Engineer: The target is a class I pyridine nucleotide-disulfide oxidoreductase from Curtobacterium sp. ODYSSEY 48 V2, possibly one domain of it: MAVARTGLRHHEAASAGFAPRTVPVIADDHKVYYPGAQPVQMRITGDTRTGQLLGVQMLGATTTGVAKRIDTAAAALYHHMSADEVSDLDLSYTPPLGSPWDILQAATQAWERQSPARPGAPQ

The starting design is an 88-residue minibinder: ESFAEFAKRILDEYATQYDSSGRPIYSKAVFFRMTDRQNERWIRNEQISAAEMRYYFRHDFVIADENGSGVISRRNMRLLMYFIYDMQ

This is the structural model for those sequences.
């Protein structure tokens, strides 16, 4: 099992003067009809005033690659990207290795919808 | 208090079961007790139901229970704490 974190947690973001909202997300590390699909649990925090992404935490089996996948979020945070801008990134797609929507983009889309996301929900 | 000091204190407090090597193991019920205050804070702040939140926390435990035994190691419990805990 691996955990990866970048940026601010909800209460850290509030203490820094942001207006945070944190959304839980579960997404598969690749399409479930390919062998070895496994869930990644995420928490995503954004500023409700601006949509700026403030923080991401990921939990999954070591084979889900969360320790590398978090680096996309770290780059987005470094550039002060909004959840909407992250959702629009042209991320690579290789079917057995990833889904058409990357797990970070699943999280930013759920955050924009203001609702949790689960595996198999087409949102 | 550092996260390492906090985690040690909480993991020691809730250690009630042990594996054959004498290392602490943690059940799902213990996990929910250890996280209960954090869960209530988050539910209140994020406007999601308690049932919805329990769904996500059950899945957190399932990911950590790598062998499906119904219990998790101290190492994996500490990693779950690192994932979940907002140290405010």
């Amino acid at each position: 099992m691996a955990v990866a974190r970048t940026g601010l947690r909800h209460h850290e973001a509030a203490s820094a003067g942001f207006a945070p909202r944190t959304v839980p997300v579960i997404a598969d590390d690749h399409k479930v009809y390919y062998p070895g699909a496994q869930p990644v649990q995420m928490r995503i925090t954004g500023d409700t005033r601006t949509g700026q992404l403030l923080g991401v935490q990921m939990l999954g089996a070591t084979t889900t690659g969360v320790a590398k996948r978090i680096d996309t979020a770290a780059a987005a945070l470094y550039h002060h990207m909004s959840a909407d801008e992250v959702s629009d990134l042209d991320l690579s797609y290789t079917p057995p290795l990833g889904s058409p929507w990357d797990i970070l983009q699943a999280a930013t889309q759920a955050w924009e919808r203001q609702s949790p996301a689960r595996p198999g929900a087409p949102q | 208090e550092s996260f390492a000091e906090f985690a040690k204190r909480i993991l020691d407090e809730y250690a009630t079961q042990y594996d054959s090597s004498g290392r602490p193991i943690y059940s799902k019920a213990v996990f929910f007790r250890m996280t209960d205050r954090q869960n209530e804070r988050w539910i209140r702040n994020e406007q999601i139901s308690a049932a919805e939140m329990r769904y996500y926390f059950r899945h957190d435990f399932v990911i950590a229970d790598e062998n499906g035994s119904g219990v998790i190691s101290r190492r994996n419990m500490r990693l779950l704490m690192y994932f979940i805990y907002d140290m405010q």

Where do they meet?

Analyst: Binder helix 3 lies against target Pro24, Ile26, Gln41 and the Pro116 loop. Helix 4 covers target Met1, Val3 and the Gln57–Leu59 strand and reaches Arg9–His11. Helix 2 and the following loop meet target His10, His11 and Thr22–Pro24. All structures and binding effects here are computed, so experiments might disagree.

Engineer: Would p.Tyr56Met/p.Ala64Trp/p.Phe83Trp be a step backward for this binder?

Analyst: Yes, predicted binding worsens sharply. Binder Tyr56 originally rests on target Pro24 and Ile26, Ala64 on target Met1, and Phe83 among target Val3, Gln41, Arg43 and Leu59. The tryptophans may be too bulky, but the variant has no reliable placement to show this.

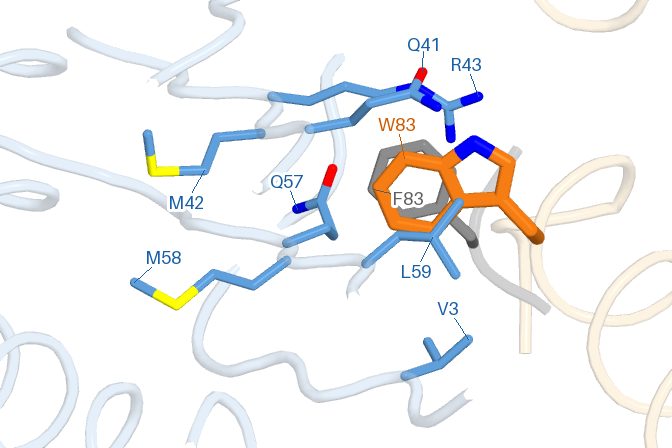
The p.Phe83Trp change is shown with the old side chain gray, the new one orange, and target residues including Val3, Arg43 and Leu59 blue. In every panel, a dashed line is a polar contact in that particular model; only those that persist from model to model count as bonds in the text.

Engineer: With p.Asn76Phe/p.Tyr82Trp/p.Asp86Gln, what happens to binding?

Analyst: Predicted binding decreases greatly. In the starting helix 4, Asn76 touches target Met1, Tyr82 lies on target Val3 and Arg5, and Asp86 hydrogen-bonds to target His10 and His11. Losing the carboxylate or adding bulk could disturb these contacts, though the new arrangement is uncertain.

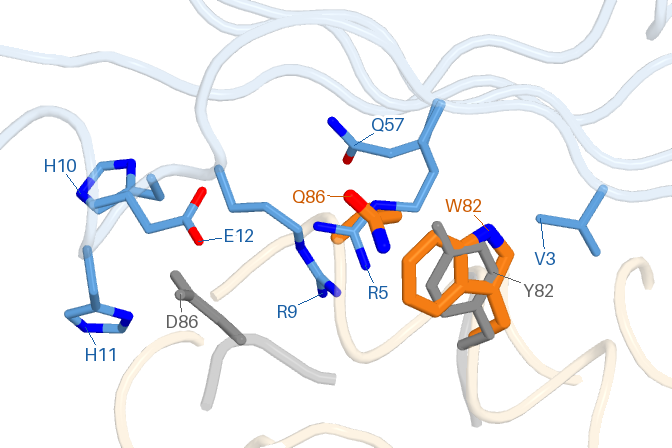
The p.Tyr82Trp/p.Asp86Gln changes are overlaid on the earlier pose near target Arg5, His10 and His11.

Engineer: What is the net effect of p.Glu52Ile/p.Tyr82Gly/p.Phe83Gln?

Analyst: A large net loss in modelled binding, with no dependable pose. Binder Glu52 starts against target Pro116. The other changes strip two aromatic rings from helix 4, plausibly uncovering target Val3, and glycine may also loosen the helix.

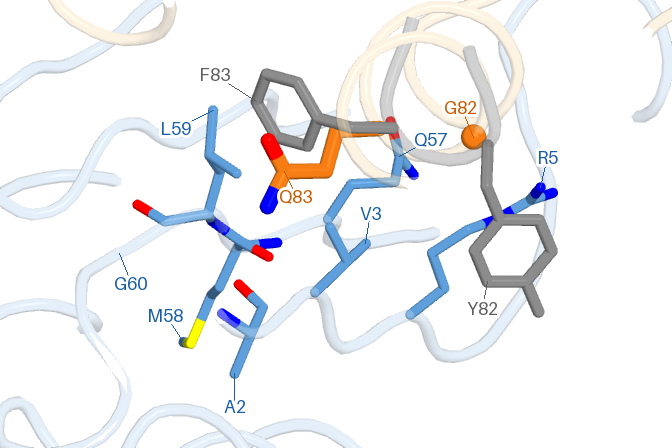
The p.Tyr82Gly/p.Phe83Gln changes are overlaid on the earlier pose near target Val3, Arg5 and Leu59.

Engineer: Suppose p.Tyr56Trp/p.Asn76Tyr were introduced. What would happen?

Analyst: Binding is expected to weaken severely. Binder Tyr56 fits among target Pro24, Ile26 and Pro116, while binder Asn76 meets target Met1. Larger side chains might crowd either spot, but their contacts are unresolved.

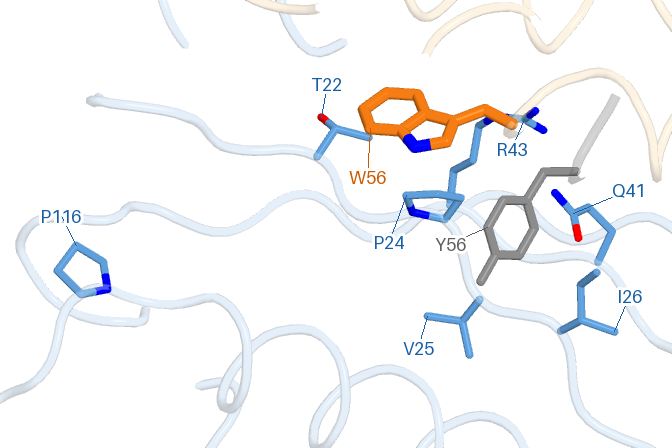
The p.Tyr56Trp change appears beside target Pro24, Ile26 and Pro116.

Engineer: What does p.Glu46Leu/p.Ala64Gly/p.Leu79Asn do to the strength of the complex?

Analyst: It weakens it, according to the prediction. The binder's loop residue Glu46 starts with hydrogen bonds to target His10 and Thr22, which a leucine side chain cannot make. Binder Ala64 and Leu79 offer target Met1 nonpolar surface that glycine and asparagine would reduce. Without a trustworthy pose, the cause stays open.

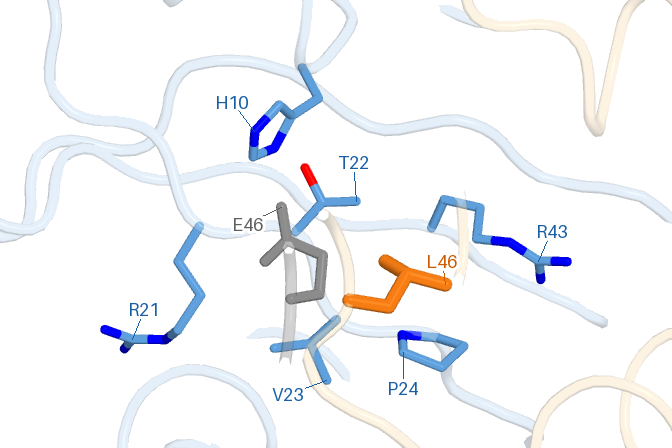
The p.Glu46Leu change appears near target His10, Thr22 and Arg43.

Engineer: Is p.Arg41Met/p.Glu52Phe harmful or helpful to the complex?

Analyst: Very harmful, as modelled. Binder Arg41 in helix 2 and Glu52 in helix 3 originally touch target His11 and Pro116, respectively. Both trade charge for hydrophobicity, but those modest contacts hardly explain why the variant finds no settled position.

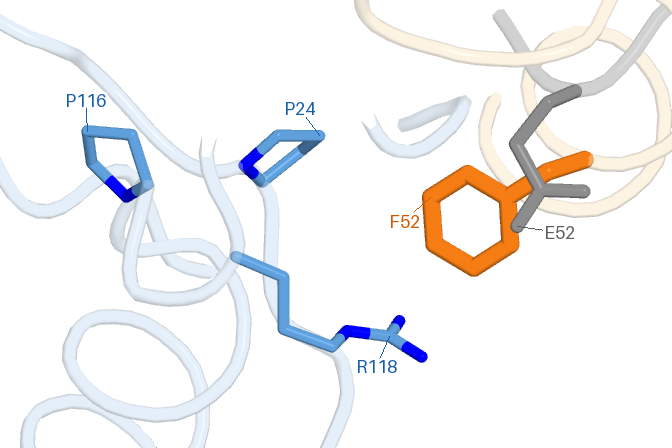
The p.Glu52Phe change appears beside target Pro24, Pro116 and Arg118.

Engineer: Would p.Met53Leu/p.Asp60Glu/p.Phe83Gln be a step backward?

Analyst: Yes, predicted binding is far worse, and the pose is unclear. Binder Met53 has no lasting target contact, but Asp60 hydrogen-bonds to target Gln41 and forms a salt bridge with target Arg43. A longer acid may misalign these, while glutamine probably replaces binder Phe83's broad ring poorly.

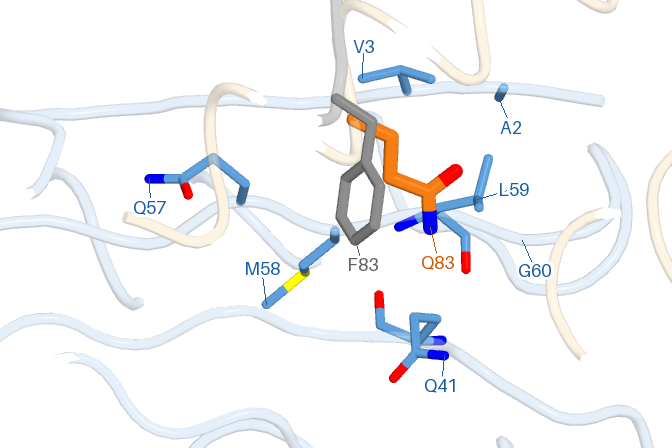
The p.Phe83Gln change is overlaid on the earlier pose near target Val3, Gln41 and Leu59.

Engineer: What happens to binding with p.Glu46Leu/p.Tyr85Trp?

Analyst: Predicted binding increases, and this variant becomes the current lead. Binder Leu46 exchanges glutamate's hydrogen bonds for packing against target Thr22 and Pro24, whose carbon surfaces may suit leucine. In helix 4, Trp85 keeps the backbone hydrogen bond to target Arg9. Binder Asn45 gains contact with target His10, while binder Trp42 loses target Thr22, Pro24 and Arg43. Leu46 also appears in an earlier losing variant, and neither change earns the credit alone.

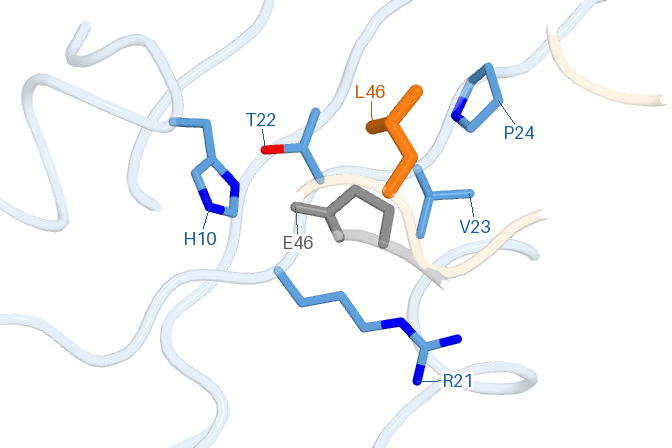
The p.Glu46Leu change appears beside target His10, Thr22 and Pro24.

Engineer: What is the net effect of adding p.Phe57Glu/p.Phe83His/p.Gln88Ile to the current lead?

Analyst: A heavy net loss in computed binding. Binder Phe57 and Gln88 only graze target Arg43 and His11, respectively, whereas binder Phe83 is extensively packed. Smaller, more polar histidine is therefore a suspect, though no reliable pose confirms it.

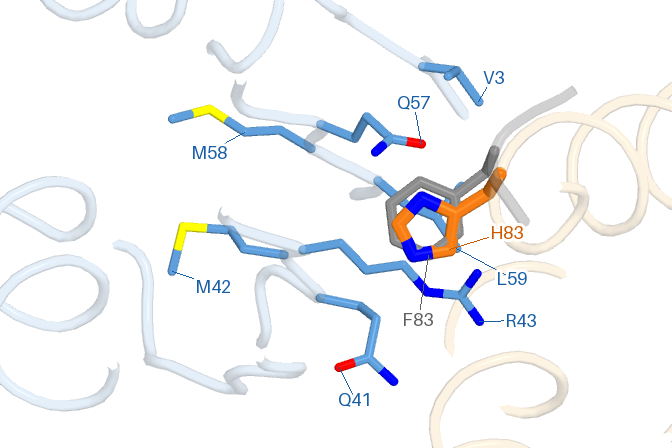
The p.Phe83His change appears among target Val3, Gln41, Arg43 and Leu59.

Engineer: Suppose the binder carried p.Gln47Glu/p.Tyr82Phe/p.Phe83Arg. How would it bind?

Analyst: Much more weakly, the prediction suggests, and in no definite orientation. Binder Gln47 only brushes target Arg21 beforehand, and position 82 stays aromatic. Binder Arg83 would bring positive charge near target Arg43, which may be unfavorable.

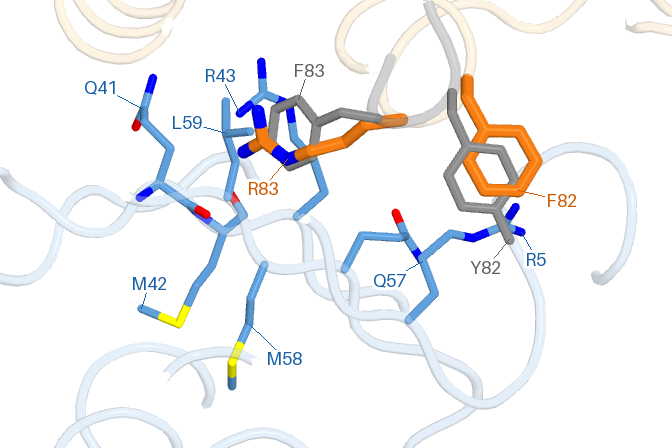
The p.Tyr82Phe/p.Phe83Arg changes appear near target Arg5, Arg43 and Leu59.

Engineer: What does p.Ile48Leu/p.Tyr55Ser/p.Leu80Ile do to the strength of the complex?

Analyst: Nothing notable is predicted, so the current lead stays. Binder Leu48 sits more firmly on target Pro24, but Ser55 loses a faint contact with target Ile26, and Ile80 only skims target Met1 and Leu59. Binder Asp60 and Ile63 also lose some packing. Gains and losses may cancel.

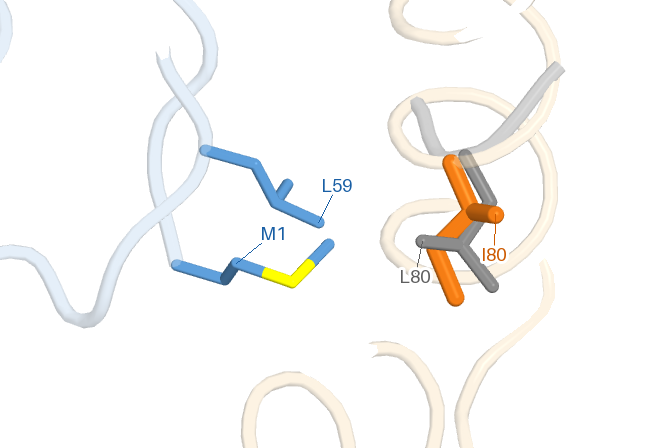
The p.Leu80Ile change appears beside target Met1 and Leu59.

Engineer: Is p.Asn45Gln/p.Leu79Arg/p.Asp86Glu harmful or helpful?

Analyst: Strongly harmful to predicted binding. Binder Asn45 and Asp86, both touching target His10, merely lengthen. Binder Leu79 gives way to a charged residue where it lay against nonpolar target Met1 and Val3. That seems the likeliest mismatch, although the new contacts are unknown.

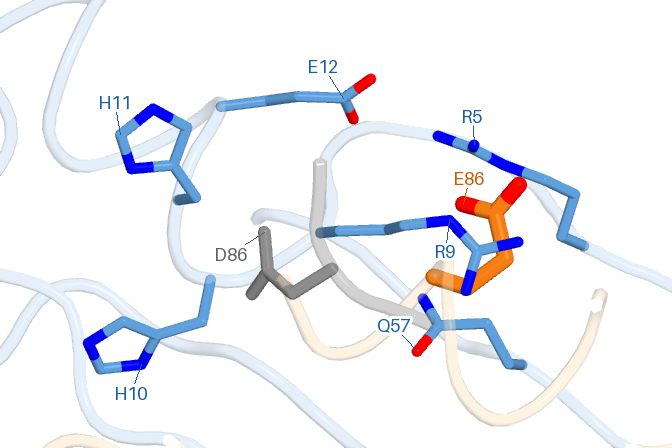
The p.Asp86Glu change is overlaid on the earlier pose near target Arg9, His10 and His11.

Engineer: Would p.Tyr56Phe/p.Leu80Phe/p.Asp86Glu be a step backward?

Analyst: No, a predicted step forward, and all three join the current lead. Binder Phe56 keeps target Pro24 and Ile26 and adds target Val25, Pro116 and a backbone hydrogen bond to Gln41. Dropping the hydroxyl may help the ring settle on this nonpolar patch. Binder Glu86 retains its bonds to the target backbone and adds one to target His11, while binder Phe80 makes lighter contact than leucine. Their contributions are inseparable, but Glu86 is evidently tolerable here.

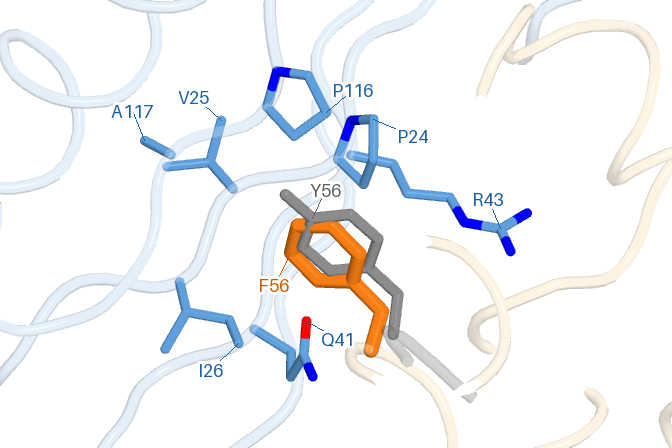
The p.Tyr56Phe change appears among target Pro24, Val25, Ile26 and Pro116.

Engineer: With p.Glu52Asp/p.Phe57Tyr/p.Glu86Leu, what happens to binding?

Analyst: Modelled binding increases, and these changes are carried forward. Binder Leu86 leaves target His10 and His11 to lie against target Arg5, Arg9 and Gln57, with a backbone hydrogen bond to that glutamine. The carbon stretches of those long side chains may accommodate leucine. Binder Asp52 and Tyr57 make no persistent target contact. In the binder loop, Asn45 and Gln47 gain backbone hydrogen bonds to target His10 and Thr22, though binder Leu46, Asp60 and Leu79 shed some packing. The gain may reflect this whole rearrangement.

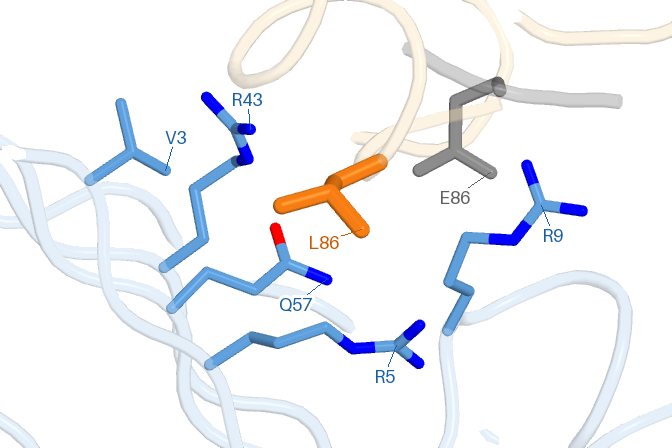
The p.Glu86Leu change appears near target Arg5, Arg9 and Gln57, with the old binder overlaid on the new pose.

Engineer: What is the net effect of p.Tyr55Lys/p.Asp60Gly/p.Ala64Arg?

Analyst: A steep net loss in predicted binding, without a credible pose. Helix 3 gives up Tyr55's ring against target Ile26 and Arg118, and Asp60's side chain against target Gln41. It also puts a long, charged residue beside target Met1. Any of these could contribute.

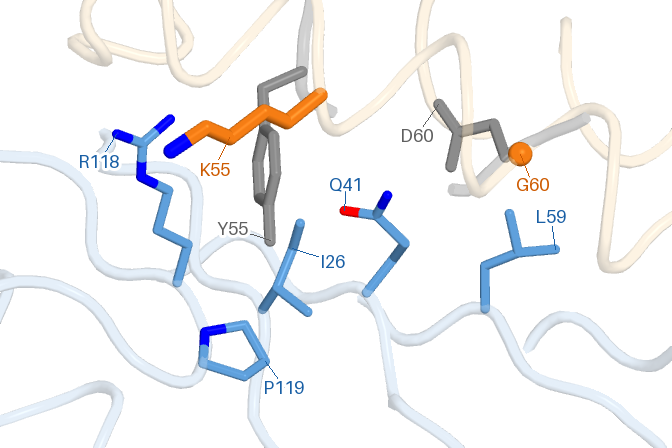
The p.Tyr55Lys/p.Asp60Gly changes are overlaid on the earlier pose near target Ile26, Gln41 and Arg118.

Engineer: Suppose p.Ile48Phe/p.Phe56Ala/p.Tyr82Leu were introduced. What would happen?

Analyst: Binding is expected to weaken drastically, and the binder shifts. Its positions 48 and 56 leave target Pro24 and Pro116: Phe48 takes the patch binder Phe83 occupies in the current lead, and Ala56 moves to target Met1 and Leu59. Binder Leu82 has no stable contact. Removing the ring at 56 may release an anchor, though the other changes could also drive the shift.

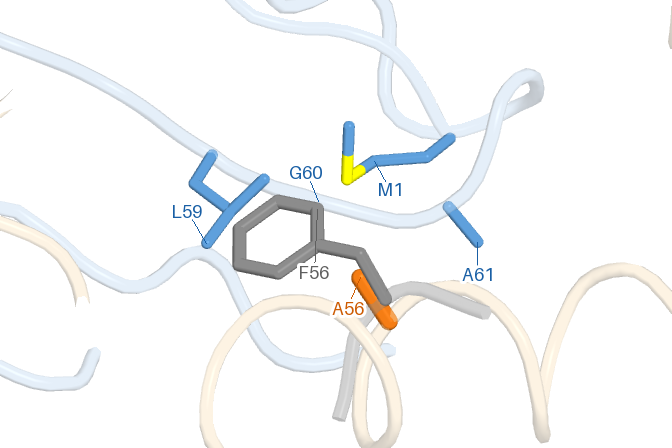
The p.Phe56Ala change appears near target Met1, Leu59 and Gly60, with the old binder overlaid on the new pose.

Engineer: Which design comes out best?

Analyst: The one carrying p.Glu46Leu/p.Glu52Asp/p.Tyr56Phe/p.Phe57Tyr/p.Leu80Phe/p.Tyr85Trp/p.Asp86Leu, which has a confidently modelled interface and is predicted to bind far better than the start: ESFAEFAKRILDEYATQYDSSGRPIYSKAVFFRMTDRQNERWIRNLQISAADMRYFYRHDFVIADENGSGVISRRNMRLFMYFIWLMQ

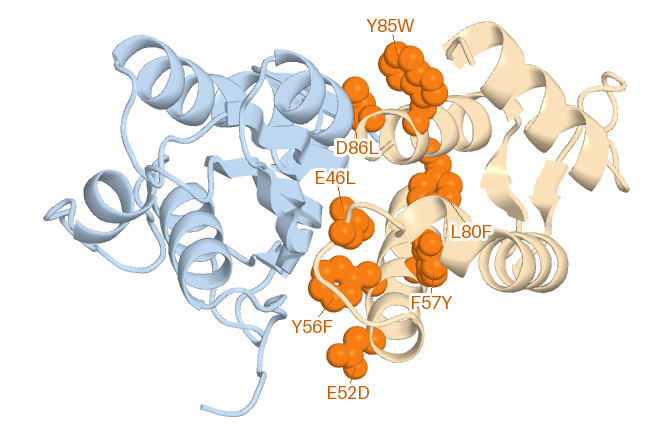
The whole final complex is shown with the target pale blue, the binder pale orange, and side chains differing from the start as orange spheres.

Engineer: What does this target want from a binder?

Analyst: The predictions favor two aromatic anchors: binder Phe56 on target Pro24, Val25, Ile26 and Pro116, and binder Phe83 among target Val3, Gln41, Arg43 and Leu59. Between them, they favor keeping binder Asp60 bonded to target Gln41, with small Ala64 and nonpolar Leu79 against target Met1. At the edges, the best design has leucines at binder 46 and 86, supported by backbone hydrogen bonds.

Because changes always come in groups, advice on single positions is inference. Still, the predictions disfavor every variant replacing binder Phe83, Asp60, Ala64, Leu79 or Tyr82, and those putting methionine, tryptophan or alanine at 56. They favor keeping both anchors phenyl-sized and avoiding charged replacements beside target Met1.